Client: The target is the archaeal DNA-directed RNA polymerase subunit Rpo11: MKINILERSDKEIYVEMDITDMTLLHPLVEVLIRDKTVDVAEYKIGHPELDKPVLHVKTKSGKPETAIKRASKNIIETFTDLKAGFEKEF

The starting antibody Fv is: VH: EVQLVESGGGLVQPGGSLRLSCAASGFTSRPLLAHWVRQSPGKGLEWVARIIPVFDSKRYADSVKGRFTISADTSKNTAYLQMNSLRAEDTAIYYCSRKVFDDGQELQYWGQGTLVTVSS VL: DIQMTQSPILLSASVGDRVTITCRASQDIDSDLAWYQQRTNGSPRLLIYSADTLVSGVPSRFSGSRSGTDFTLTISSLQPEDIADYYCQQSEVGPTTFGAGTKVEIK

Backbone model:
């Protein structure tokens, strides 16, 4: 997955994401919204088949990149827990 | 071929208004970010405003905040700069510039510029 | 706002000379620095982005480097077509800002 930074500042980032699977963006934004350091988290796409999504993150404290990394780790841990649950029952 | 064409410049009195346009054509990748940058004799290049159209997200230089408004019409692939309450120090060549990414490579295009002269 | 201090203001050199232009950022901007060329009556042309990444189609005699908050544009062998004004630009912190420019001429 390729990340293209459109604009970055101390508390705000806009990132174009060159991804083939759009289903990860909604969980990422949901985790970011619940992060107490995050003021704004959203993504948008113009044309779903022609355009790449743009992620917008603004933080109250800390850098937006740090919040994105933390959210990504949280998602990884969540799926790790899901896998462990299935392995236990099956 | 990629083209950015600015228009709308001219001579105007202090306190007057002008609307600049930047029409884009020939892009194979869709532009994601539009800037207005001005260049006056003796001051070099000065950033004026930018828009990220998908979010309608706008930023302005302090020198123009409250007087200038940037906008975009994505259906026309055109960005605009509405300039109100013009002052002598706003006299400059105004360029539009657009950033796109192609295969991870950053590409930035500039128009030829349009002259704005604010004089009594 | 972040200041970009560009030097020299005027650079006179001979064809074939190695020339360098520097920009110093007033605070850390990581590698978010671009270099532009502007010929007389022309629009700015992006040469280098991310401090050291050469744009496709720009001659390989152009290169960029970073040391902390100091950034350098180098032309390894100056050519007559390189007569132009050169500007640095930062976009990392706050509103984007430009250096004051360097005029390059052949003596």
């Amino acid at each position: 997955m390729k990340i293209n930074i459109l604009e970055r500042s101390d508390k705000e980032i806009y990132v174009e994401m060159d991804i083939t699977d759009m289903t990860l963006l909604h969980p990422l934004v949901e985790v970011l919204i619940r992060d107490k350091t995050v003021d704004v988290a959203e993504y948008k796409i113009g044309h779903p088949e022609l355009d790449k999504p743009v992620l917008h993150v603004k933080t109250k404290s800390g850098k937006p990149e740090t919040a994105i990394k933390r959210a990504s780790k949280n998602i990884i841990e969540t799926f790790t827990d899901l896998k462990a649950g299935f392995e236990k029952e099956f | 071929e990629v083209q950015l064409v600015e228009s709308g410049g001219g001579l105007v009195q202090p306190g007057g208004s002008l609307r600049l346009s930047c029409a884009a054509s020939g892009f194979t990748s869709r532009p994601l970010l539009a800037h207005w940058v001005r260049q006056s004799p003796g001051k070099g290049l000065e950033w004026v405003a930018r828009i990220i159209p998908v979010f309608d997200s706008k930023r302005y230089a302090d020198s123009v905040k409250g007087r200038f408004t940037i906008s975009a019409d994505t259906s026309k692939n055109t960005a605009y700069l509405q300039m109100n309450s013009l002052r002598a120090e706003d006299t400059a060549i105004y360029y539009c510039s657009r950033k796109v990414f192609d295969d991870g490579q950053e590409l930035q295009y500039w128009g030829q510029g349009t002259l704005v002269t604010v004089s009594s | 706002d972040i200041q970009m201090t560009q030097s020299p203001i005027l650079l006179s050199a001979s064809v074939g000379d190695r020339v360098t232009i520097t920009c110093r950022a007033s605070q850390d901007i990581d590698s978010d620095l671009a270099w532009y060329q502007q010929r007389t009556n022309g629009s700015p042309r992006l040469l280098i982005y991310s401090a050291d990444t050469l744009v496709s189609g720009v001659p390989s005699r152009f290169s960029g480097s970073r040391s902390g908050t100091d950034f350098t544009l180098t032309i390894s062998s100056l050519q007559p077509e390189d007569i132009a004004d050169y500007y640095c630009q930062q976009s990392e912190v706050g509103p984007t800002t430009f250096g004051a420019g360097t005029k390059v001429e052949i003596k």

Consultant: All structures and binding effects described here come from computer predictions, not laboratory measurements.

Client: Numbering each chain sequentially, the first round changes VH lysine 99 to leucine. The lysine hydrogen-bonds to the backbone of target Leu6. What happens?

Consultant: The edit is predicted to be harmless, but without a gain, so the starting sequence remains the working design. Leucine cannot form that bond and only grazes target Leu6, suggesting the bond is dispensable.

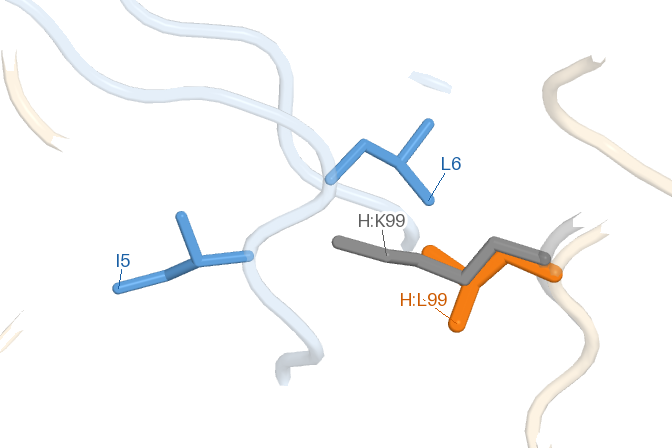
VH lysine 99 to leucine beside target Ile5 and Leu6, with the old side chain gray, the new one orange and target residues blue. These views use one predicted model apiece and draw its polar contacts as dashes; some don't hold up in repeat predictions, and the text doesn't count them.

Client: What about VH phenylalanine 55 to tyrosine with VH glycine 104 to glutamate? The phenylalanine rests against target Tyr14, Glu42, Tyr43, Lys44, Val54 and His56; the glycine brushes target Lys2 and Asn4.

Consultant: The pair is predicted to be tolerated, and the working design stands. Tyrosine keeps most of the packing and hydrogen-bonds to the target backbone at Glu42, Lys44 and Val54. The glutamate hardly reaches target Lys2, and VH Lys99 loses its bond. Retaining an aromatic ring probably preserves the fit.

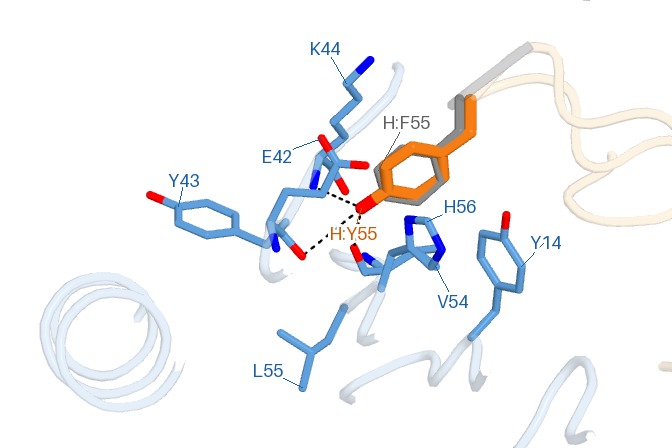
VH phenylalanine 55 to tyrosine among target Tyr14, Glu42, Lys44, Val54 and His56.

Client: Next come VH arginine 30 to leucine and VH arginine 50 to serine. The arginines form salt bridges with target Asp51 and Glu7, respectively.

Consultant: Together they are predicted to be severely damaging and are dropped. No reliable bound arrangement emerges. Removing two positive charges facing acidic residues may be responsible, though their shares cannot be separated.

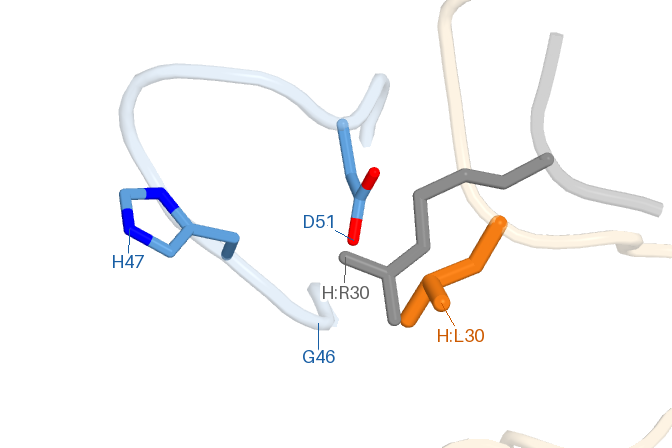
VH arginine 30 to leucine near target Gly46, His47 and Asp51.

Client: And VH serine 57 to methionine? This CDR-H2 serine lies against target Tyr14 and hydrogen-bonds to it.

Consultant: That edit alone is computed to be highly unfavorable, so serine stays. The antibody can no longer be placed with confidence. Methionine lacks the hydroxyl and is probably too long for this spot.

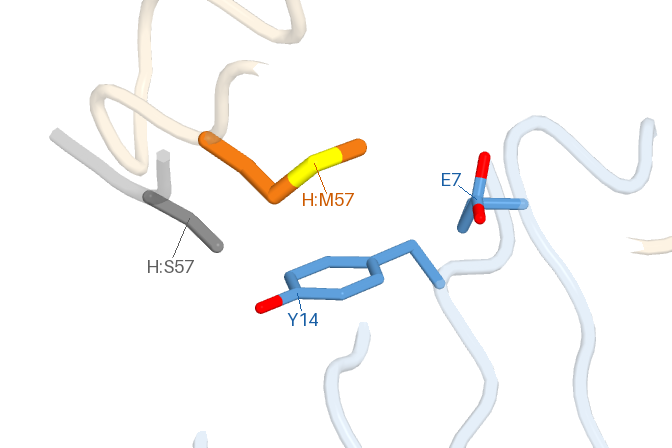
VH serine 57 to methionine near target Glu7 and Tyr14.

Client: Suppose VH phenylalanine 55 to aspartate accompanies VH lysine 99 to leucine, replacing the ring beside target Tyr14 and the bond to target Leu6?

Consultant: This is predicted to be very harmful and is discarded. The binding geometry becomes uncertain. Since the leucine is tolerated alone, suspicion falls on aspartate, which removes the ring and brings negative charge near target Glu42.

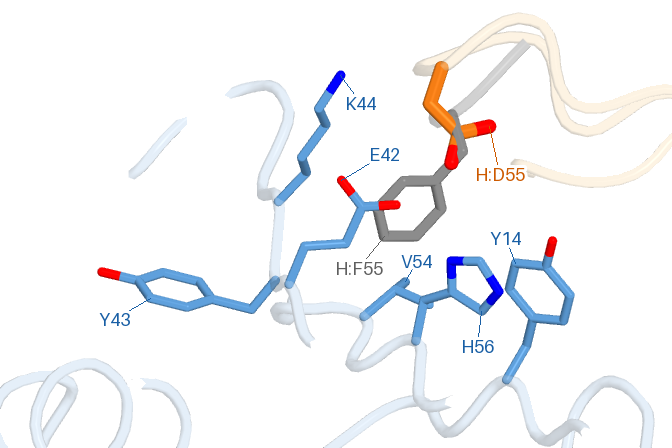
VH phenylalanine 55 to aspartate, overlaid on the earlier pose, near target Tyr14, Glu42 and Lys44.

Client: How do VH leucine 33 to proline and VL glutamate 92 to proline fare? The leucine grazes target Leu6; the glutamate packs against target Arg8 and pairs with its charge.

Consultant: They are computed to be unfavorable, and neither is kept. VH Pro33 settles against target Leu6, but VL Pro92 only skims target Glu7 and Arg8, and VH Leu32 loses its packing. New contacts from VH Pro31 and VL Val93 apparently fail to compensate.

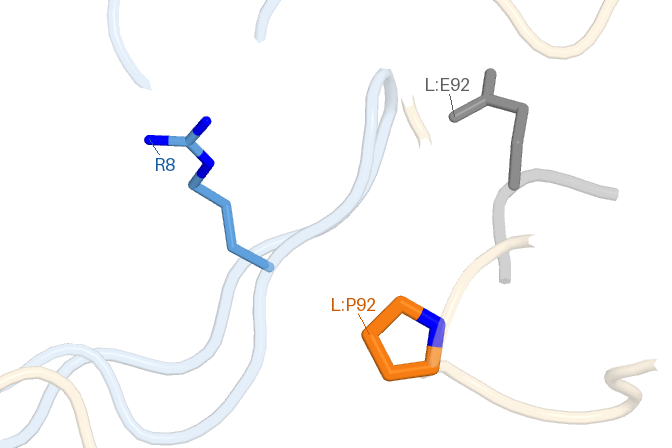
VL glutamate 92 to proline beside target Arg8, with the old binder overlaid on the new pose.

Client: Consider VH arginine 30 to threonine with VH leucine 32 to phenylalanine. The arginine pairs with target Asp51, while the leucine touches target Leu6 and Glu16.

Consultant: The combination is predicted to be harmful and is set aside. Phenylalanine keeps both contacts, threonine scarcely reaches target Asp51, and VH Lys99 loses its bond. Either the lost polar contacts or the added bulk could contribute.

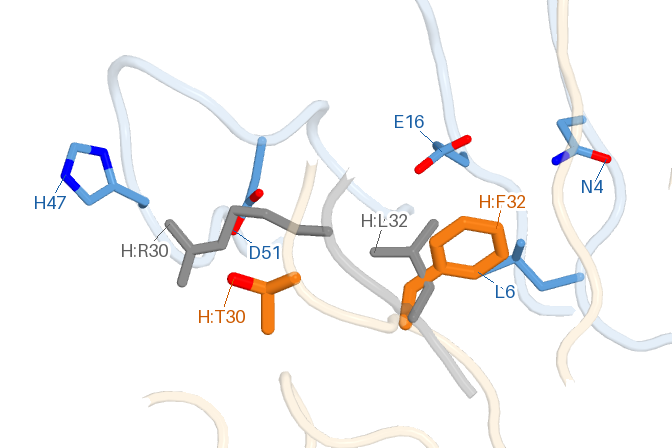
VH leucine 32 to phenylalanine and VH arginine 30 to threonine near target Leu6, Glu16 and Asp51.

Client: What of VH leucine 32 to tyrosine plus VH arginine 50 to tyrosine? That involves the same leucine contacts and the salt bridge to target Glu7.

Consultant: Predicted to be damaging, this pair is also left behind. The antibody shifts: VH Tyr32 finds no stable partner, and VH Tyr50 touches target Glu7 without complementing its charge. VL Glu92 gains a salt bridge to target Lys63, seemingly too little to offset those losses.

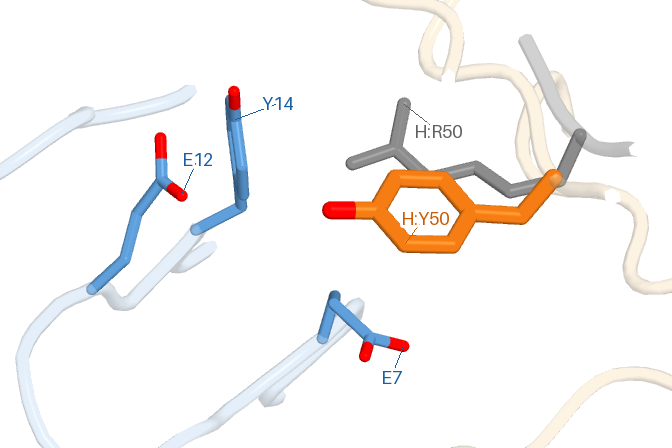
VH arginine 50 to tyrosine near target Glu7, Glu12 and Tyr14.

Client: Now take VH arginine 30 to asparagine and VH arginine 59 to histidine. The old partners are target Asp51 and Glu12, both through salt bridges.

Consultant: The round is computed to be unfavorable, so both arginines remain. In a shifted pose, asparagine hydrogen-bonds to target Glu16, Asp51 and Lys52, and histidine to target Glu7. These bonds may not repay the loss of both bridges and the contacts of VH Leu32 and Lys99.

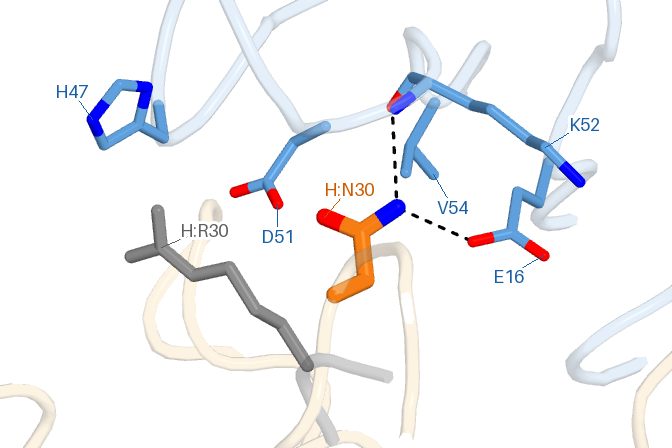
VH arginine 30 to asparagine near target Glu16, Asp51 and Lys52.

Client: And VH glutamine 105 to asparagine, at a CDR-H3 position with no consistent target contact?

Consultant: It is predicted to be helpful and enters the working design. Asparagine makes no lasting contact either, although VH Leu32 now meets target Val54. The contacts do not clearly explain the gain.

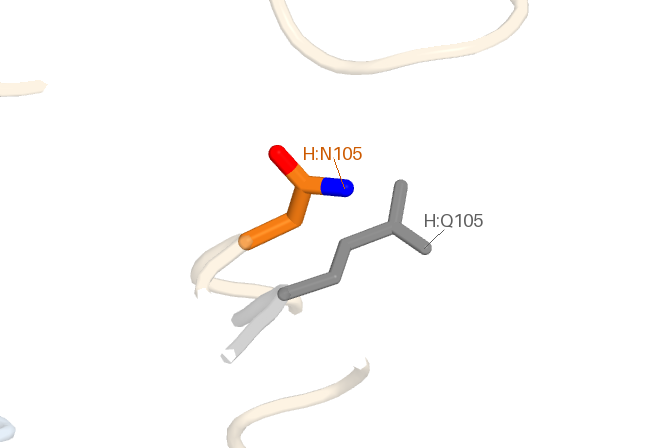
VH glutamine 105 to asparagine, with no target residue close enough to show.

Client: Onto that go VH glycine 104 to asparagine and VL aspartate 30 to leucine. The glycine skims target Lys2 and Asn4; the aspartate has no regular partner.

Consultant: The pair is predicted to be advantageous, and both carry forward. VH Asn104 packs against target Lys2 and Asn4 and hydrogen-bonds to target Asn4 and Asp18. VL Leu30 brushes target Arg8, while VH Leu33 and Ile52 close onto target Leu6. The new amide plausibly suits that polar patch, but neither edit is tested alone.

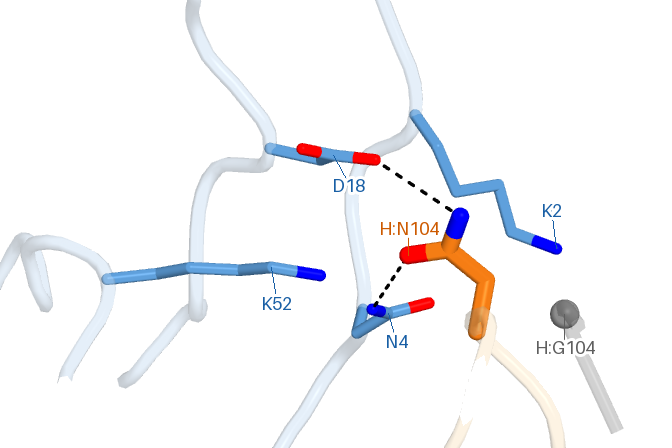
VH glycine 104 to asparagine near target Lys2, Asn4 and Asp18.

Client: What does VL valine 93 to glycine do? The valine touches target Arg8 and Ser9 and shares a backbone hydrogen bond with that arginine.

Consultant: It is computed to be neutral and is not adopted. Glycine retains only light contact, and VL Glu92 and Gly94 each lose a bond to target Arg8. VL Asp32 picks up a salt bridge there, perhaps balancing the losses.

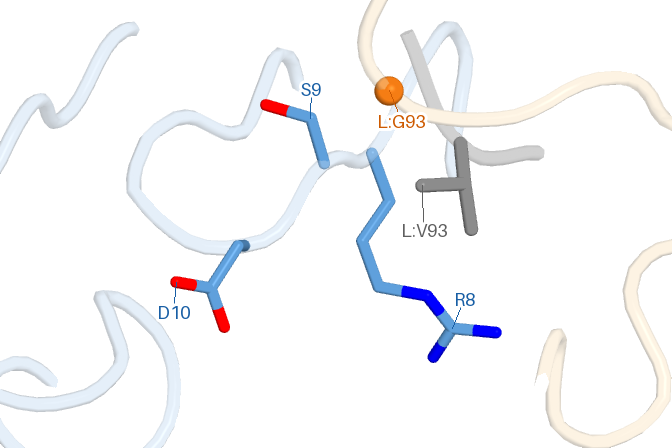
VL valine 93 to glycine beside target Arg8, Ser9 and Asp10.

Client: How about VH aspartate 102 to glycine? The aspartate has no persistent contact with the target.

Consultant: This edit is predicted to be harmful, so aspartate stays. Glycine also finds no partner, while VH Leu33, Ile52 and Lys99 lose their hold on target Leu6. Added flexibility may unsettle CDR-H3 and its neighbors.

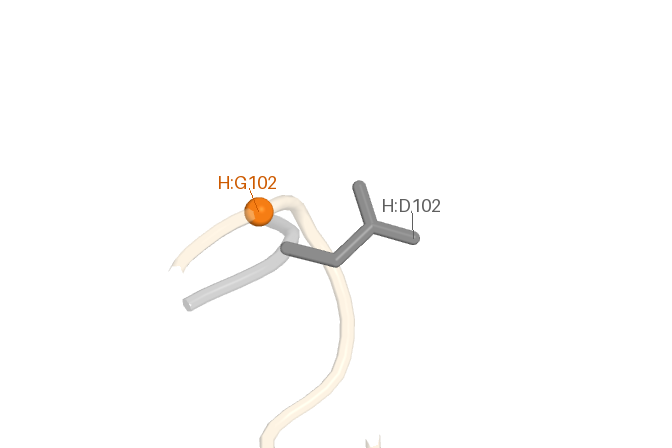
VH aspartate 102 to glycine, with no target residue near enough to draw.

Client: This round combines VH arginine 50 to glutamine, VH valine 54 to serine, VH phenylalanine 101 to leucine and VL serine 91 to leucine. On the target, the arginine pairs with Glu7, the valine meets Lys44 and Val54, the phenylalanine covers Asn4, Leu6 and Glu16, and the serine grazes Leu6 and Glu7.

Consultant: The set is computed to be strongly unfavorable and is rejected. There is no trustworthy complex to inspect. Giving up a salt bridge while trimming two hydrophobic contacts is a plausible cause, with no single edit identifiable.

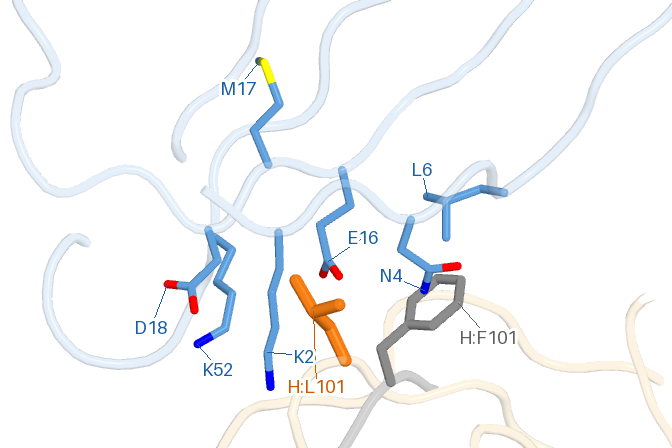
VH phenylalanine 101 to leucine near target Asn4, Leu6 and Glu16.

Client: Then come VH serine 29 to glutamate, VH proline 31 to glutamate, VL glutamate 92 to tyrosine and VL valine 93 to glycine. Neither VH residue has a steady partner. Both VL residues contact target Arg8, the glutamate with a salt bridge, and the valine also touches target Ser9.

Consultant: Collectively they are computed to be favorable and join the working design. VL Tyr92 lies along target Arg8, Ser9 and Asp10, hydrogen-bonding to target Asp10, Lys63 and the Ser9 backbone. VL Gly93 makes only glancing contact, and VL Asp32 takes over the bridge to target Arg8.

VH Glu31 packs against target Gly46 and Asp51. VH Arg30 trades its salt bridge for a backbone hydrogen bond, and VH Leu32 loses its packing. The broader contacts may outweigh repulsion between VH Glu29 and target Glu16, and between VH Glu31 and target Asp51, but credit belongs to the group.

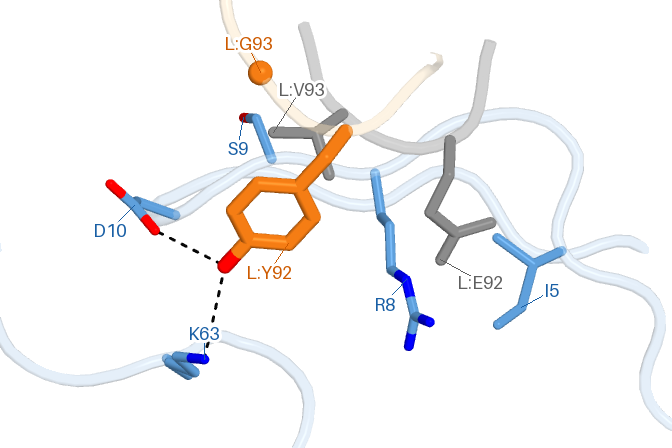
VL glutamate 92 to tyrosine and VL valine 93 to glycine near target Arg8, Ser9, Asp10 and Lys63.

Client: What follows from VH leucine 33 to valine, where the leucine just reaches target Leu6?

Consultant: Valine is predicted to be damaging and is not retained. It packs against target Leu6, yet VL Tyr92 loses its packing with target Ser9 and Asp10 and its bond to the latter. A closer fit here may cost contacts elsewhere.

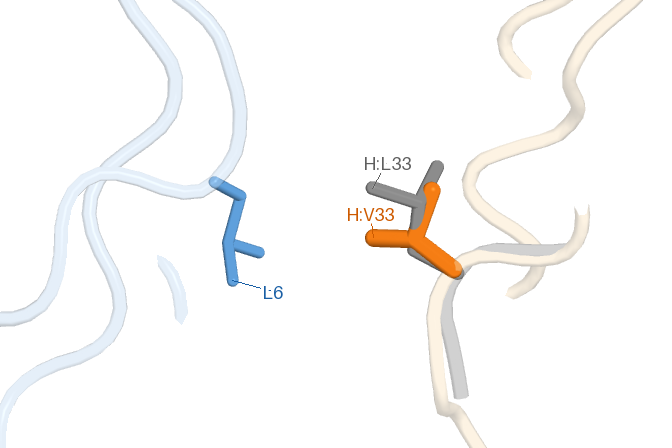
VH leucine 33 to valine beside target Leu6.

Client: And VH arginine 30 to threonine alone? The arginine now leans on target Leu50 and bonds through its backbone to target Asp51.

Consultant: That is predicted to be harmless, leaving the working design unchanged. Threonine gives up target Leu50 but keeps the backbone bond and adds another to target Asp51. Positive charge appears unnecessary in this setting.

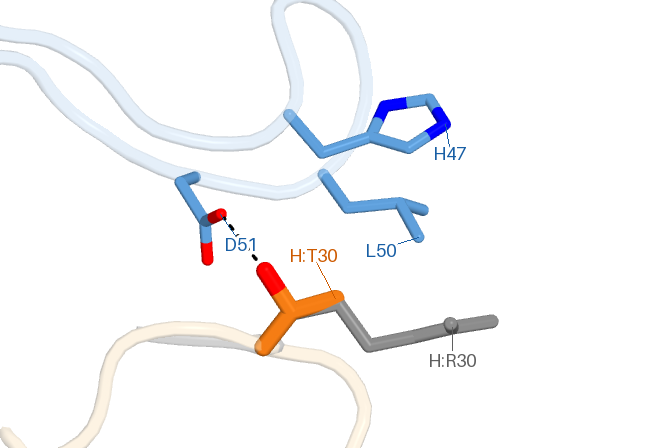
VH arginine 30 to threonine near target His47, Leu50 and Asp51.

Client: Within VH, what about glutamate 29 to serine, glutamate 31 to arginine, leucine 33 to alanine and isoleucine 52 to tryptophan? In order, the old residues sit near target Glu16, contact target Gly46 and Asp51, graze target Leu6, and rest on target Tyr14.

Consultant: These are predicted to be very damaging, and none is kept. VH Ser29 and Ala33 lack stable contacts. VH Arg31 pairs with target Glu16 but approaches positively charged target Lys52. VH Trp52 spreads over target Leu6, Tyr14 and Val54, while VH Val54 loses target Lys44 and Ile45. Crowding or repulsion could be responsible.

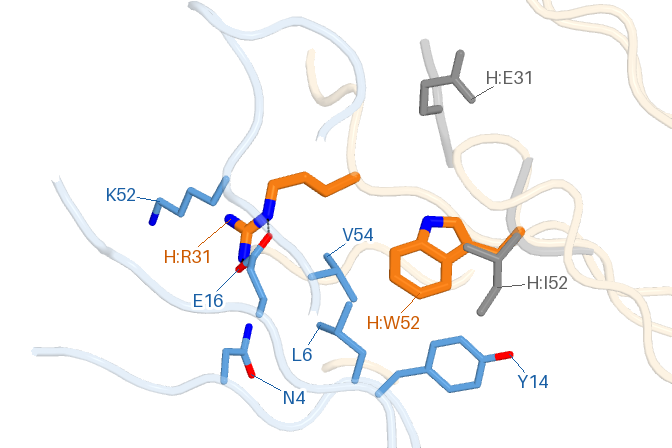
VH glutamate 31 to arginine and VH isoleucine 52 to tryptophan near target Leu6, Tyr14, Glu16 and Lys52, with the old binder overlaid on the new pose.

Client: Which design comes out best overall?

Consultant: It carries VH Glu29, Glu31, Asn104 and Asn105 with VL Leu30, Tyr92 and Gly93. It is computed to be far more favorable than the start, with a confidently modelled interface: VH: EVQLVESGGGLVQPGGSLRLSCAASGFTERELLAHWVRQSPGKGLEWVARIIPVFDSKRYADSVKGRFTISADTSKNTAYLQMNSLRAEDTAIYYCSRKVFDDNNELQYWGQGTLVTVSS VL: DIQMTQSPILLSASVGDRVTITCRASQDILSDLAWYQQRTNGSPRLLIYSADTLVSGVPSRFSGSRSGTDFTLTISSLQPEDIADYYCQQSYGGPTTFGAGTKVEIK

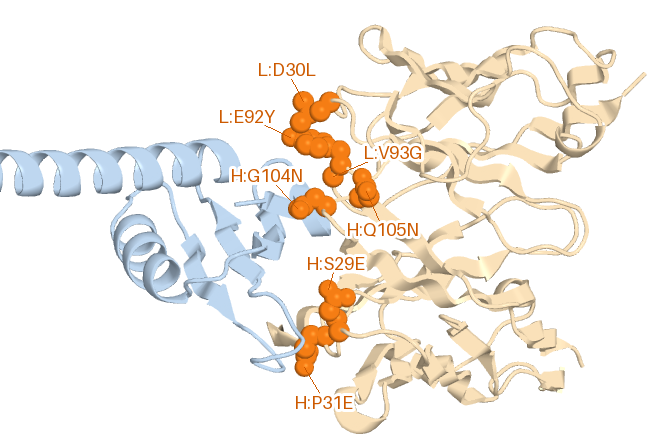
The whole final complex, with the target pale blue, the binder pale orange and side chains that differ from the start as orange spheres.

Client: So what does this target want from a binder?

Consultant: The predictions favor a CDR-H2 fitted to the strands around target Tyr14: an aromatic ring at VH 55, a small hydrogen-bonding serine at VH 57, and modest hydrophobic side chains at VH 52 and 54. They also favor keeping VH Arg50 and Arg59 opposite target Glu7 and Glu12, and VH Phe101 over target Leu6. Of these, only the serine is tested alone.

Predicted gains come with VH Asn105 and, in combinations, with VH Asn104 near target Lys2, VH Glu31 near target Gly46, and VL Tyr92 along target Arg8 to Asp10, where VL Asp32 supplies a negative charge. VH 99 tolerates leucine, and VH 30 can take threonine in the final setting.

The predictions argue against aspartate at VH 55, methionine at VH 57, glycine at VH 102, shrinking VH Leu33, and removing several established contacts at once.